# Reading mutations in a minibinder against a histidine phosphatase

The target is a histidine phosphatase superfamily (Branch 1) protein from Thermoflavifilum.

Target sequence: MKGSSLSILCGVCLMMVACKRTPENSLTKIYLIPHAEAYPAFNGSLTWYGRLRAGDLRRWLQDSGVQRIYFNPFARCEHTADSLRAAKNIDTAYFRWDDSGTSLMQSIATHRDYGKHLLVIALPEEIPGILRALGVHQAPAQFPDTAFDQGFIIQIDHGSTSAVATRYGRPPLLPDTIRVPANYTE

Starting binder sequence: MTKKQKEALIKKLVEYLSKYFSKEELDSVFESDLSIDEKADKIGKLLDKKKIKSQYAYIIAYYIINLDENPDFYMPKIKEYYEKLKKLD

In silico complex, binder last:
């Protein structure tokens, strides 16, 4: 139906263009975190400590209404979501690495996920670009690759973006204490 | 996967792990009343101590300790990573 495009003279409701709902009036909430503790290999998965952190992520967000989980196709990013996905059966989508956050923004648009609660699991080096793409003006220039327990809660409301730094779960385990199994291969 | 296929896959994984762990060590994790976090910590320490060859064994072990929570989520992943583990041997 549409009221505004209808040219009906009598008995037709006046189309209230000023009352039209737009996507910009919807609240989008994005939890943006790095992957959990992982082996240093190119496509290394989570350590046991990283698996415990995936459980912490589940405990943090299982009741937060997350409607889609976005990650790039690295094992460490995808596996950080394993515990939450097993508990809540949440839909997922991929995005590709870039410096600008453009791939994530395109994927969110493709899935029509503005106005929803989303979880984004990224490489640490992707996080500043993603923050800037979402409209966070004071995004840090770098995000430490040891900050496994840190992230941002981002809200987009009426075209305005805000972000709050956050922490979750257990203290981070530094990479130089991560054991690599003998004969480790990907 | 059928129940029979799942049992066969788990048997092969246990046989692989038994090269490195005693029955008592495996039972202390898999047959215990421990929480998932406690099981993960214990199996992680055992795997570190034994220097298992491949990250795929670590991944599979984690999926097995969580298997009963959601078999439809974890069992296909166990199969996938076991096929990867076989290719390394």
């Amino acid at each position: 139906m549409k009221g505004s495009s209808l040219s009906i003279l009598c008995g037709v409701c006046l189309m209230m263009v000023a009352c039209k709902r737009t996507p910009e009036n919807s609240l989008t909430k994005i939890y943006l975190i790095p992957h959990a503790e992982a082996y240093p290999a190119f496509n290394g998965s989570l350590t046991w400590y990283g698996r415990l952190r995936a459980g912490d992520l589940r405990r943090w967000l299982q009741d937060s209404g997350v409607q889609r989980i976005y990650f790039n196709p690295f094992a460490r990013c995808e596996h950080t979501a394993d515990s939450l996905r097993a508990a809540k059966n949440i839909d997922t989508a991929y995005f590709r690495w870039d410096d600008s956050g453009t791939s994530l923004m395109q994927s969110i648009a493709t899935h029509r996920d503005y106005g929803k609660h989303l979880l984004v699991i990224a490489l640490p080096e992707e996080i500043p670009g993603i923050l800037r793409a979402l409209g966070v003006h004071q995004a840090p220039a770098q995000f430490p690759d040891t900050a496994f327990d840190q992230g941002f809660i981002i809200q987009i409301d009426h075209g305005s973006t805000s972000a709050v730094a956050t922490r979750y779960g257990r203290p981070p385990l530094l990479p130089d204490t991560i054991r690599v199994p003998a004969n480790y291969t990907e | 996967m059928t129940k029979k296929q799942k049992e066969a896959l788990i048997k092969k994984l246990v046989e692989y792990l038994s090269k490195y762990f005693s029955k008592e060590e495996l039972d202390s994790v898999f047959e215990s009343d421990l929480s998932i976090d406690e099981k993960a910590d214990k199996i992680g320490k055992l795997l570190d101590k034994k220097k298992i060859k491949s990250q795929y064994a670590y991944i599979i072990a984690y999926y097995i300790i969580n298997l009963d929570e959601n078999p439809d989520f974890y069992m296909p992943k166990i199969k996938e990573y076991y096929e990867k583990l076989k290719k390394l041997d």

All structures and binding outcomes here are computed predictions, and none rests on an experiment.

## 1. D48W/I59H

The binder's Asp48, in helix 3, rests against target Arg179, and its Ile59, in helix 4, against target Ser45. Does D48W/I59H damage binding?

Prediction: It does; binding suffers badly. No reliable complex emerges, so the new contacts are unknown. Either a bulky indole or a polar imidazole could be responsible. The starting binder remains the working design.

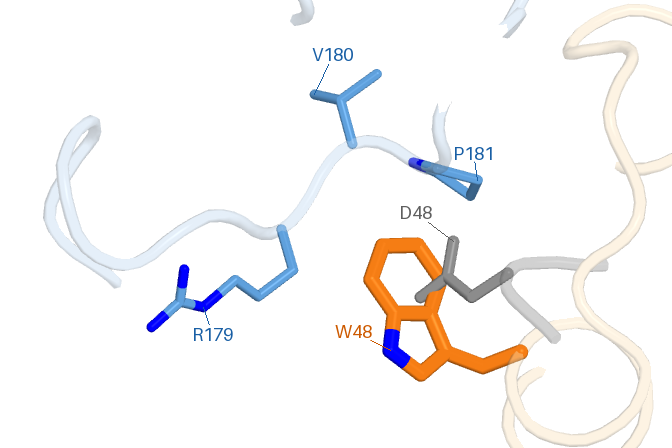
D48W near target Arg179, Val180 and Pro181, with the old side chain gray, the new one orange and target residues blue. The close-ups each come from a single predicted structure, whose polar contacts are dashed; the text goes by what most predictions agree on, which may be fewer bonds.

## 2. Y56E

Binder Tyr56, in helix 4, lies against target Glu186 and hydrogen-bonds to its backbone. Does Y56E hurt binding?

Prediction: Yes, severely, and the mutation is dropped. The binder has no dependable placement. Glutamate probably fails by removing the ring and bringing negative charge toward an acidic residue.

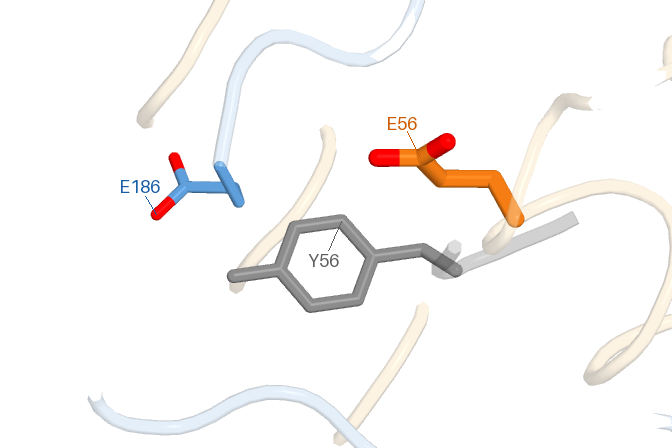
Y56E beside target Glu186.

## 3. K53L/Y58W

Binder Lys53, in a loop, touches target Asn183, while Tyr58, in helix 4, meets target Tyr39, Trp48 and Pro181. Does K53L/Y58W improve recognition of the target?

Prediction: No, recognition worsens greatly, and neither mutation is kept. The modelled arrangement is too uncertain to interpret. Tryptophan may be too large for its surroundings, but leucine's part cannot be separated out.

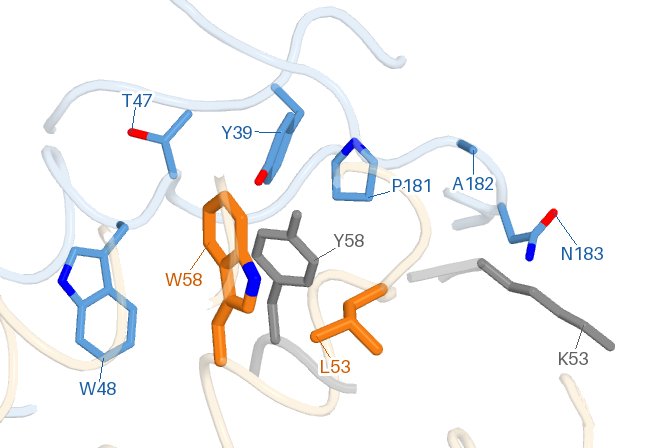
Y58W and K53L with target Tyr39, Trp48, Pro181 and Asn183.

## 4. A61W/F73V

Binder Ala61, in helix 4, touches target Trp48. Phe73, in helix 5, covers target Asp82, Arg85 and Ala86. Is A61W/F73V damaging to binding?

Prediction: It is, heavily, so the working design stands. No trustworthy complex forms. Crowding at 61, the loss of a broad ring at 73, or both could explain this.

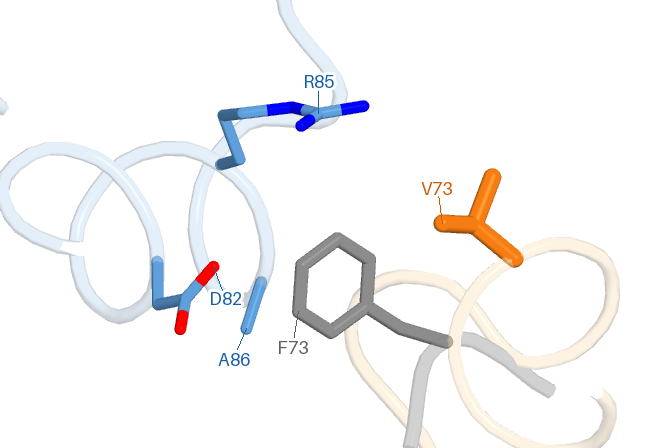
F73V, laid onto the working design's pose, with target Asp82, Arg85 and Ala86.

## 5. A40I/Y58F

Binder Ala40, in helix 3, touches target Trp48, as does Tyr58, which also reaches target Tyr39 and Pro181. Does A40I/Y58F hurt binding?

Prediction: No, it helps greatly, and this becomes the working design. Ile40 spans target Trp48 and Leu52, while Phe58 lies against Thr47, Trp48 and Arg51. Binder Lys45 and Asp48 take up contact with Trp48 as Ile43 and Leu47 leave it, and binder Gln55 loses its hydrogen bond to the target's Ser45 backbone. A larger aliphatic group and a ring without a hydroxyl plausibly suit this hydrophobic patch, though neither can be credited alone.

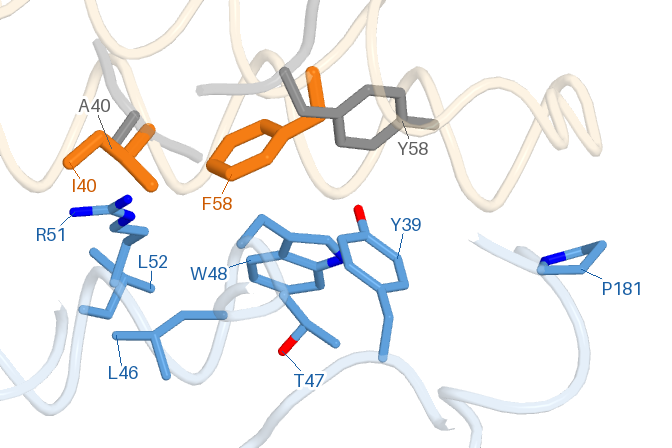
Y58F and A40I with target Tyr39, Thr47, Trp48, Arg51 and Leu52.

## 6. K53Y

The binder's loop residue Lys53 now rests on target Pro181. Does K53Y confer improved recognition?

Prediction: No; recognition is about the same, and lysine stays. Tyr53 touches target Arg179 as well as Pro181. Binder Gln55 gains a hydrogen bond to target Tyr184, while the binder's Gly44 backbone loses one to target Trp48. These changes may offset each other.

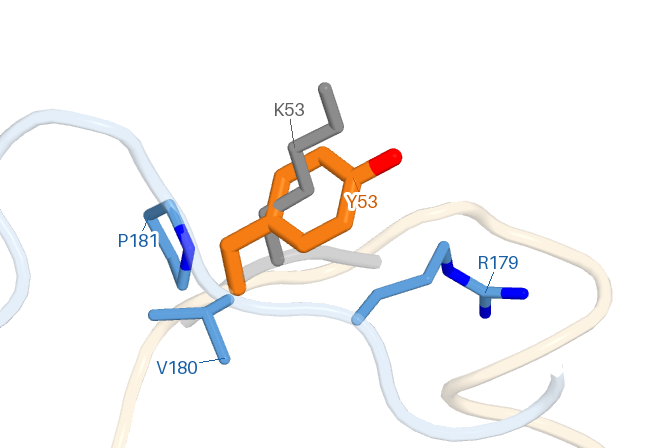
K53Y beside target Arg179, Val180 and Pro181.

## 7. Y62W/K77R

Binder Tyr62, in helix 4, leans on target Arg51, and Lys77, in helix 5, forms a salt bridge with target Asp82. Does Y62W/K77R damage binding?

Prediction: It does, by a wide margin, and both mutations are discarded. The binder shifts on the target. Trp62 touches Arg51 and Asp82, while Arg77 lacks the salt bridge and sits near the like-charged target Arg85. Hydrogen bonds appear elsewhere, but binder Ile40, Gly44 and Lys45 lose their contacts with target Trp48. That disruption may account for the decline, whichever mutation causes it.

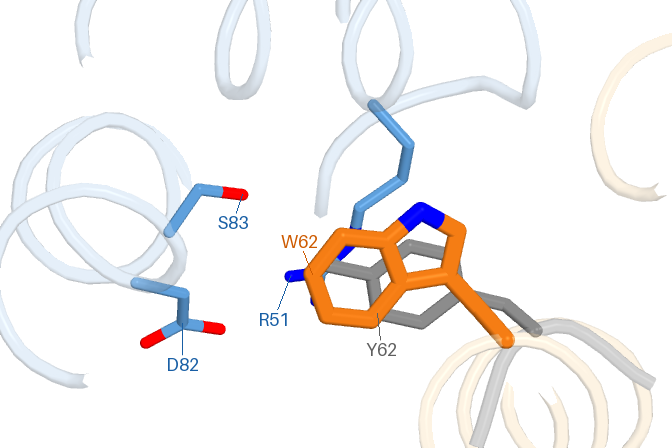
Y62W with target Arg51, Asp82 and Ser83.

## 8. F73E

Binder Phe73 lies across Asp82, Arg85 and Ala86 on a target helix. Does F73E hurt binding?

Prediction: Yes, it hurts badly, and phenylalanine stays. No convincing placement is found. Glutamate could in principle pair with Arg85, but losing the aromatic surface probably matters more, and Asp82 may repel the new charge.

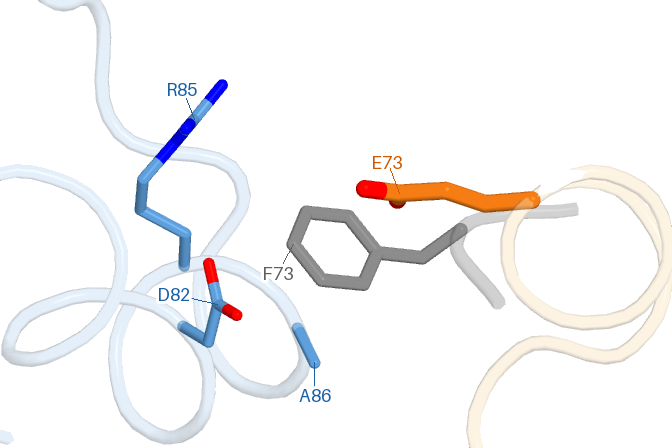
F73E, laid onto the working design's pose, with target Asp82, Arg85 and Ala86.

## 9. K53V

Binder Lys53 sits against Pro181, near the end of the target chain. Does K53V improve recognition?

Prediction: Yes, recognition improves, and valine joins the working design. Val53 only grazes target Pro181 and Asn183. Elsewhere, binder Asp48 and Tyr63 hydrogen-bond to target Tyr39 and Asp82, respectively, and binder Ile59 meets target Ser45. Binder Asp37 is no longer close to the like-charged target Asp56, although Ile40 and Gly44 lose contacts with target Trp48. The benefit seems indirect, perhaps because a short side chain lets the binder settle differently.

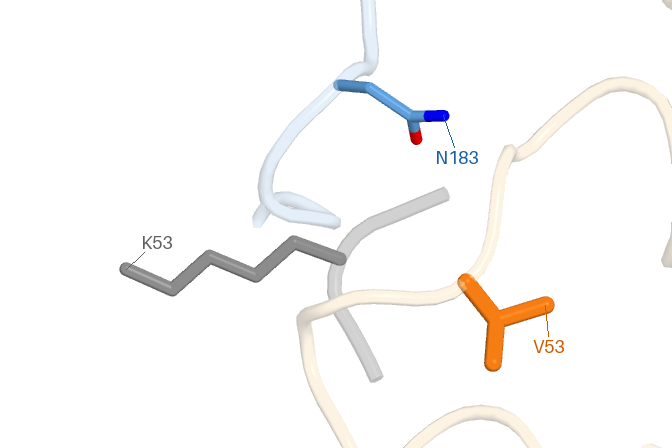
K53V near target Asn183, with the earlier binder laid onto the variant's pose.

## 10. V53I/Q55Y

Binder Val53 skims target Pro181 and Asn183, and Gln55, in helix 4, rests on target Tyr184. Is V53I/Q55Y damaging to binding?

Prediction: It is; binding suffers greatly, and the pair is set aside. Ile53 brushes target Pro181 and Ala182. Tyr55 meets target Tyr39, Pro181 and Tyr184 and hydrogen-bonds to Ser45. However, binder Ile59 and Tyr63 stop packing against target Ser45 and Asp82. The new ring may make its contacts at its neighbours' expense, though isoleucine could also contribute.

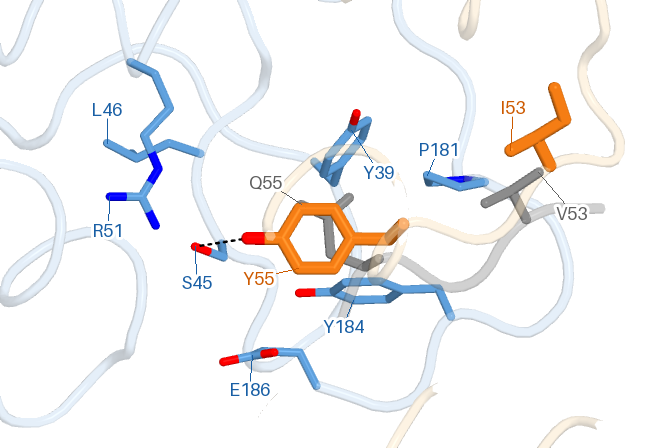
Q55Y and V53I with target Tyr39, Ser45, Pro181 and Tyr184.

## 11. I59L/Y62E

In helix 4, binder Ile59 contacts target Ser45 and Tyr62 contacts target Arg51. Does I59L/Y62E hurt binding?

Prediction: Yes, considerably, so the working design is unchanged. Glu62 forms a salt bridge with Arg51, but Leu59 only brushes target Ser45, Arg51 and His79. Binder Asp48 also loses its hydrogen bond to target Tyr39. The charge pair apparently cannot make up for looser packing, the missing ring, or both.

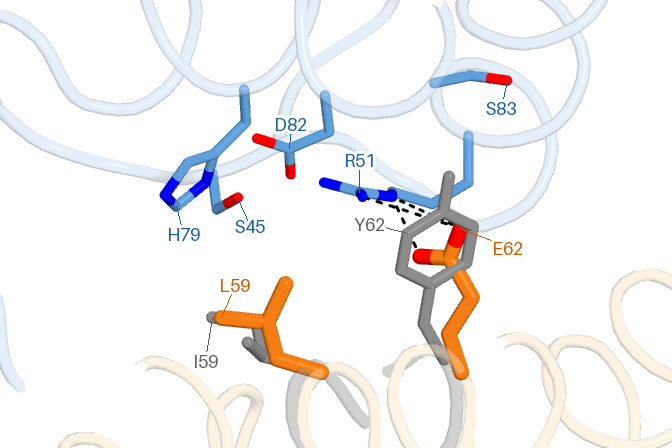
I59L and Y62E with target Ser45, Arg51, His79 and Asp82.

## 12. F73I

Binder Phe73 still covers target Asp82, Arg85 and Ala86. Does F73I confer improved recognition?

Prediction: No, recognition is far worse, and the mutation is dropped. The complex cannot be placed reliably. Isoleucine is hydrophobic, yet it fares as poorly as glutamate and the valine-containing design, suggesting that this site needs a broad, flat ring.

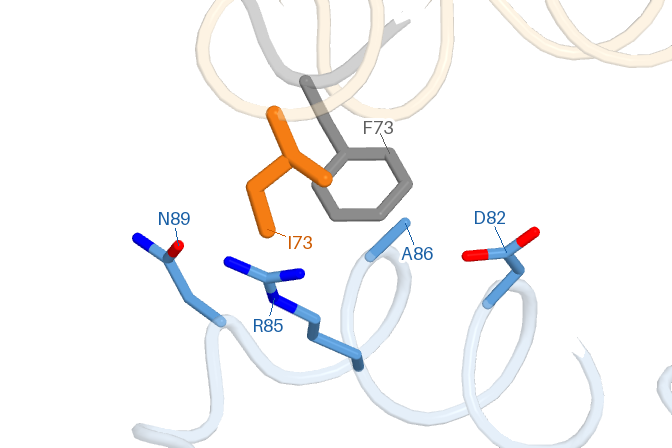
F73I with target Asp82, Arg85, Ala86 and Asn89.

## 13. D48E

Binder Asp48 hydrogen-bonds to target Tyr39. Does D48E damage binding?

Prediction: It does; binding suffers, and aspartate stays. Glu48 turns to target Trp48, touching it and forming a hydrogen bond there instead. The charge is unchanged, so the extra methylene probably puts the carboxylate in a less useful place.

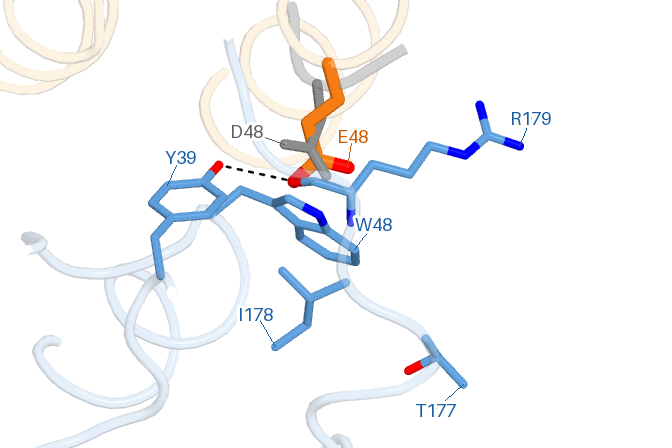
D48E with target Tyr39, Trp48 and Arg179.

## 14. G44S

Binder Gly44, in helix 3, makes only glancing contact with target Trp48. Does G44S hurt binding?

Prediction: Yes, a great deal, and glycine is retained. Ser44 presses against Trp48, while binder Lys45 loses contact with it. Gains elsewhere, including a salt bridge from binder Lys77 to target Glu78, do not compensate. Even a small side chain may keep the helix from seating closely against the indole.

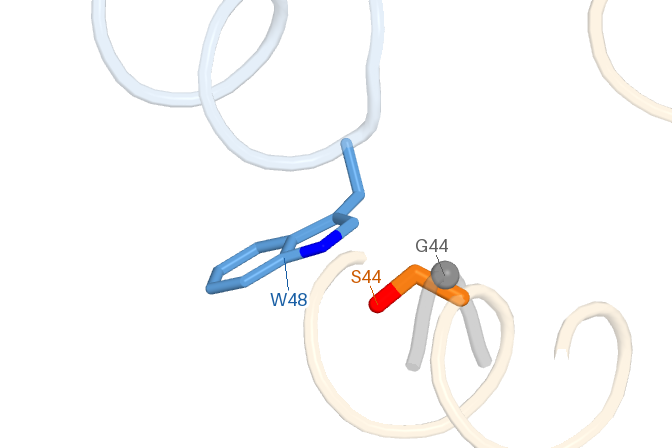
G44S beside target Trp48.

## 15. I40L

Binder Ile40 rests against target Leu52. Does I40L improve recognition?

Prediction: No, recognition worsens sharply, so isoleucine stays. Leu40 still touches Leu52, but binder Asp48 loses its hydrogen bond to target Tyr39, and Phe58 leaves target Thr47. Because the two side chains are isomers, branching probably matters, with a small change in shape spreading along the interface.

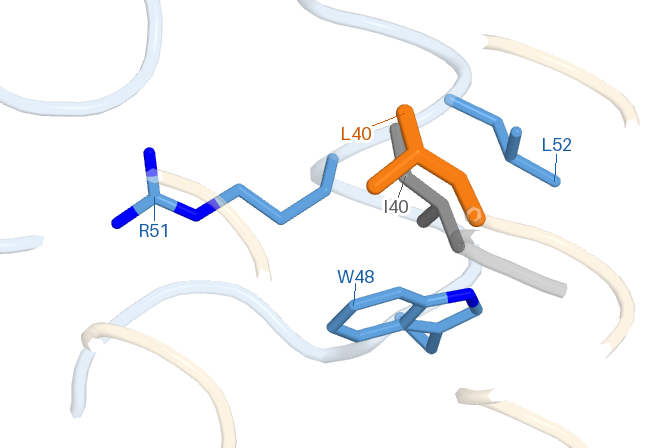
I40L with target Trp48, Arg51 and Leu52.

## 16. I40Y/D41W

In helix 3, binder Ile40 touches target Leu52 and Asp41 touches target Trp48. Is I40Y/D41W damaging to binding?

Prediction: It is; binding declines, and neither mutation is carried forward. Tyr40 meets target Arg51 and Leu52, and Trp41 lies on Trp48. Other contacts appear, but the salt bridge from binder Asp37 to target Arg59 disappears, as do the contacts of binder Lys45 with Trp48 and binder Asp48 with target Tyr39. The added bulk may displace the helix.

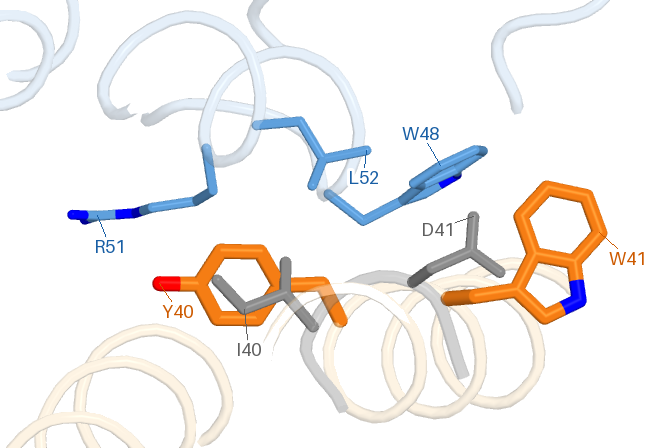
I40Y and D41W with target Trp48, Arg51 and Leu52.

## 17. E69D

Binder Glu69, in helix 4, forms a salt bridge with target Arg58. Does E69D hurt binding?

Prediction: No, binding is essentially unchanged, and the working design keeps glutamate. Asp69 makes the same salt bridge, probably because the flexible arginine can accommodate either length.

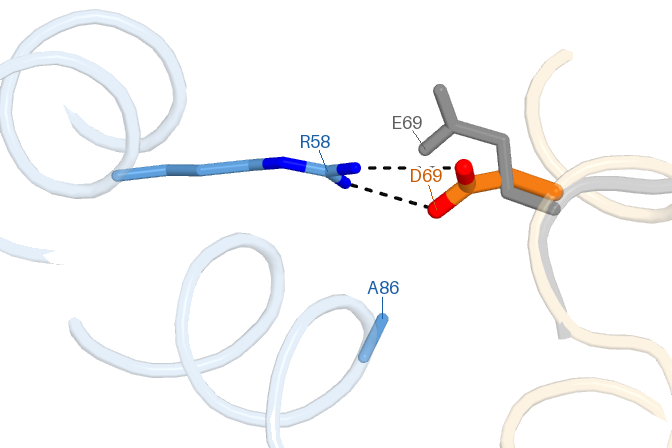
E69D with target Arg58 and Ala86.

## 18. D41E

Binder Asp41 lies against target Trp48. Does D41E confer improved recognition?

Prediction: Yes, recognition improves, and the mutation is kept. Glu41 stays on Trp48, and binder Ile40 regains contact with that ring. Binder Asp48 now also packs against target Tyr39, and Lys51 reaches target Pro181. Glutamate's longer reach and greater helix propensity may help seat helix 3.

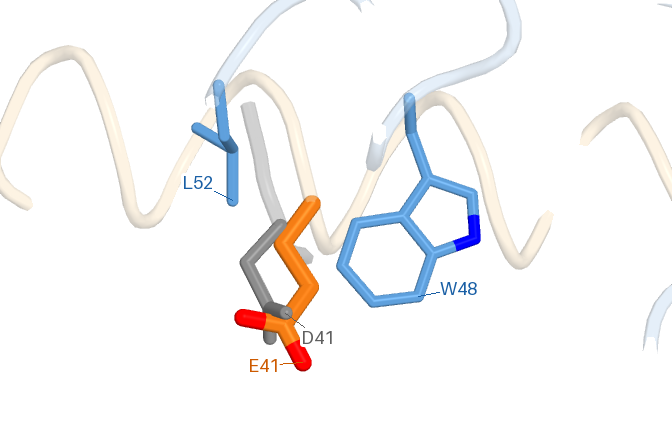
D41E with target Trp48 and Leu52.

## What the target wants from a binder

The best design carries A40I/D41E/K53V/Y58F. Its interface is modelled with confidence, and it is predicted to bind far better than the starting binder.

Final sequence: MTKKQKEALIKKLVEYLSKYFSKEELDSVFESDLSIDEKIEKIGKLLDKKKIVSQYAFIIAYYIINLDENPDFYMPKIKEYYEKLKKLD

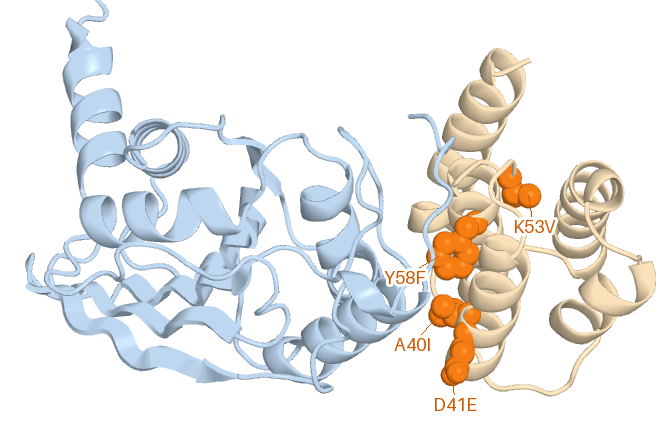
The final complex, with the target pale blue, the binder pale orange and side chains that differ from the start shown as orange spheres.

The predictions favor a close fit around target Trp48 and Leu52. On the binder, this means isoleucine at 40, glutamate at 41, glycine at 44 and Lys45 alongside. Phenylalanine at 58 completes the patch, though its benefit is seen only together with Ile40.

They also favor aromatic binder residues farther out: Phe73 across target Asp82, Arg85 and Ala86, and Tyr56 against target Glu186. Binder Gln55, Ile59 and Tyr62 contact target Tyr184, Ser45 and Arg51, respectively, and are best retained, although they are only ever changed in paired mutations. At binder position 53, a small valine does better than lysine or tyrosine.

Among polar contacts, the models prefer the short binder Asp48 for reaching target Tyr39 and accept either acid at binder position 69. The final design also pairs binder Asp37 with target Arg59, and hydrogen-bonds Tyr63 and Tyr81 to target Asp82 and His79, though none of these three is mutated.

The predictions argue against a side chain at binder position 44, leucine at 40, and replacing the rings at 56 or 73. Every design that introduces tryptophan also fares worse, always alongside another mutation. Extra bulk or a new salt bridge is no guarantee of better predicted binding when it unsettles the surrounding contacts.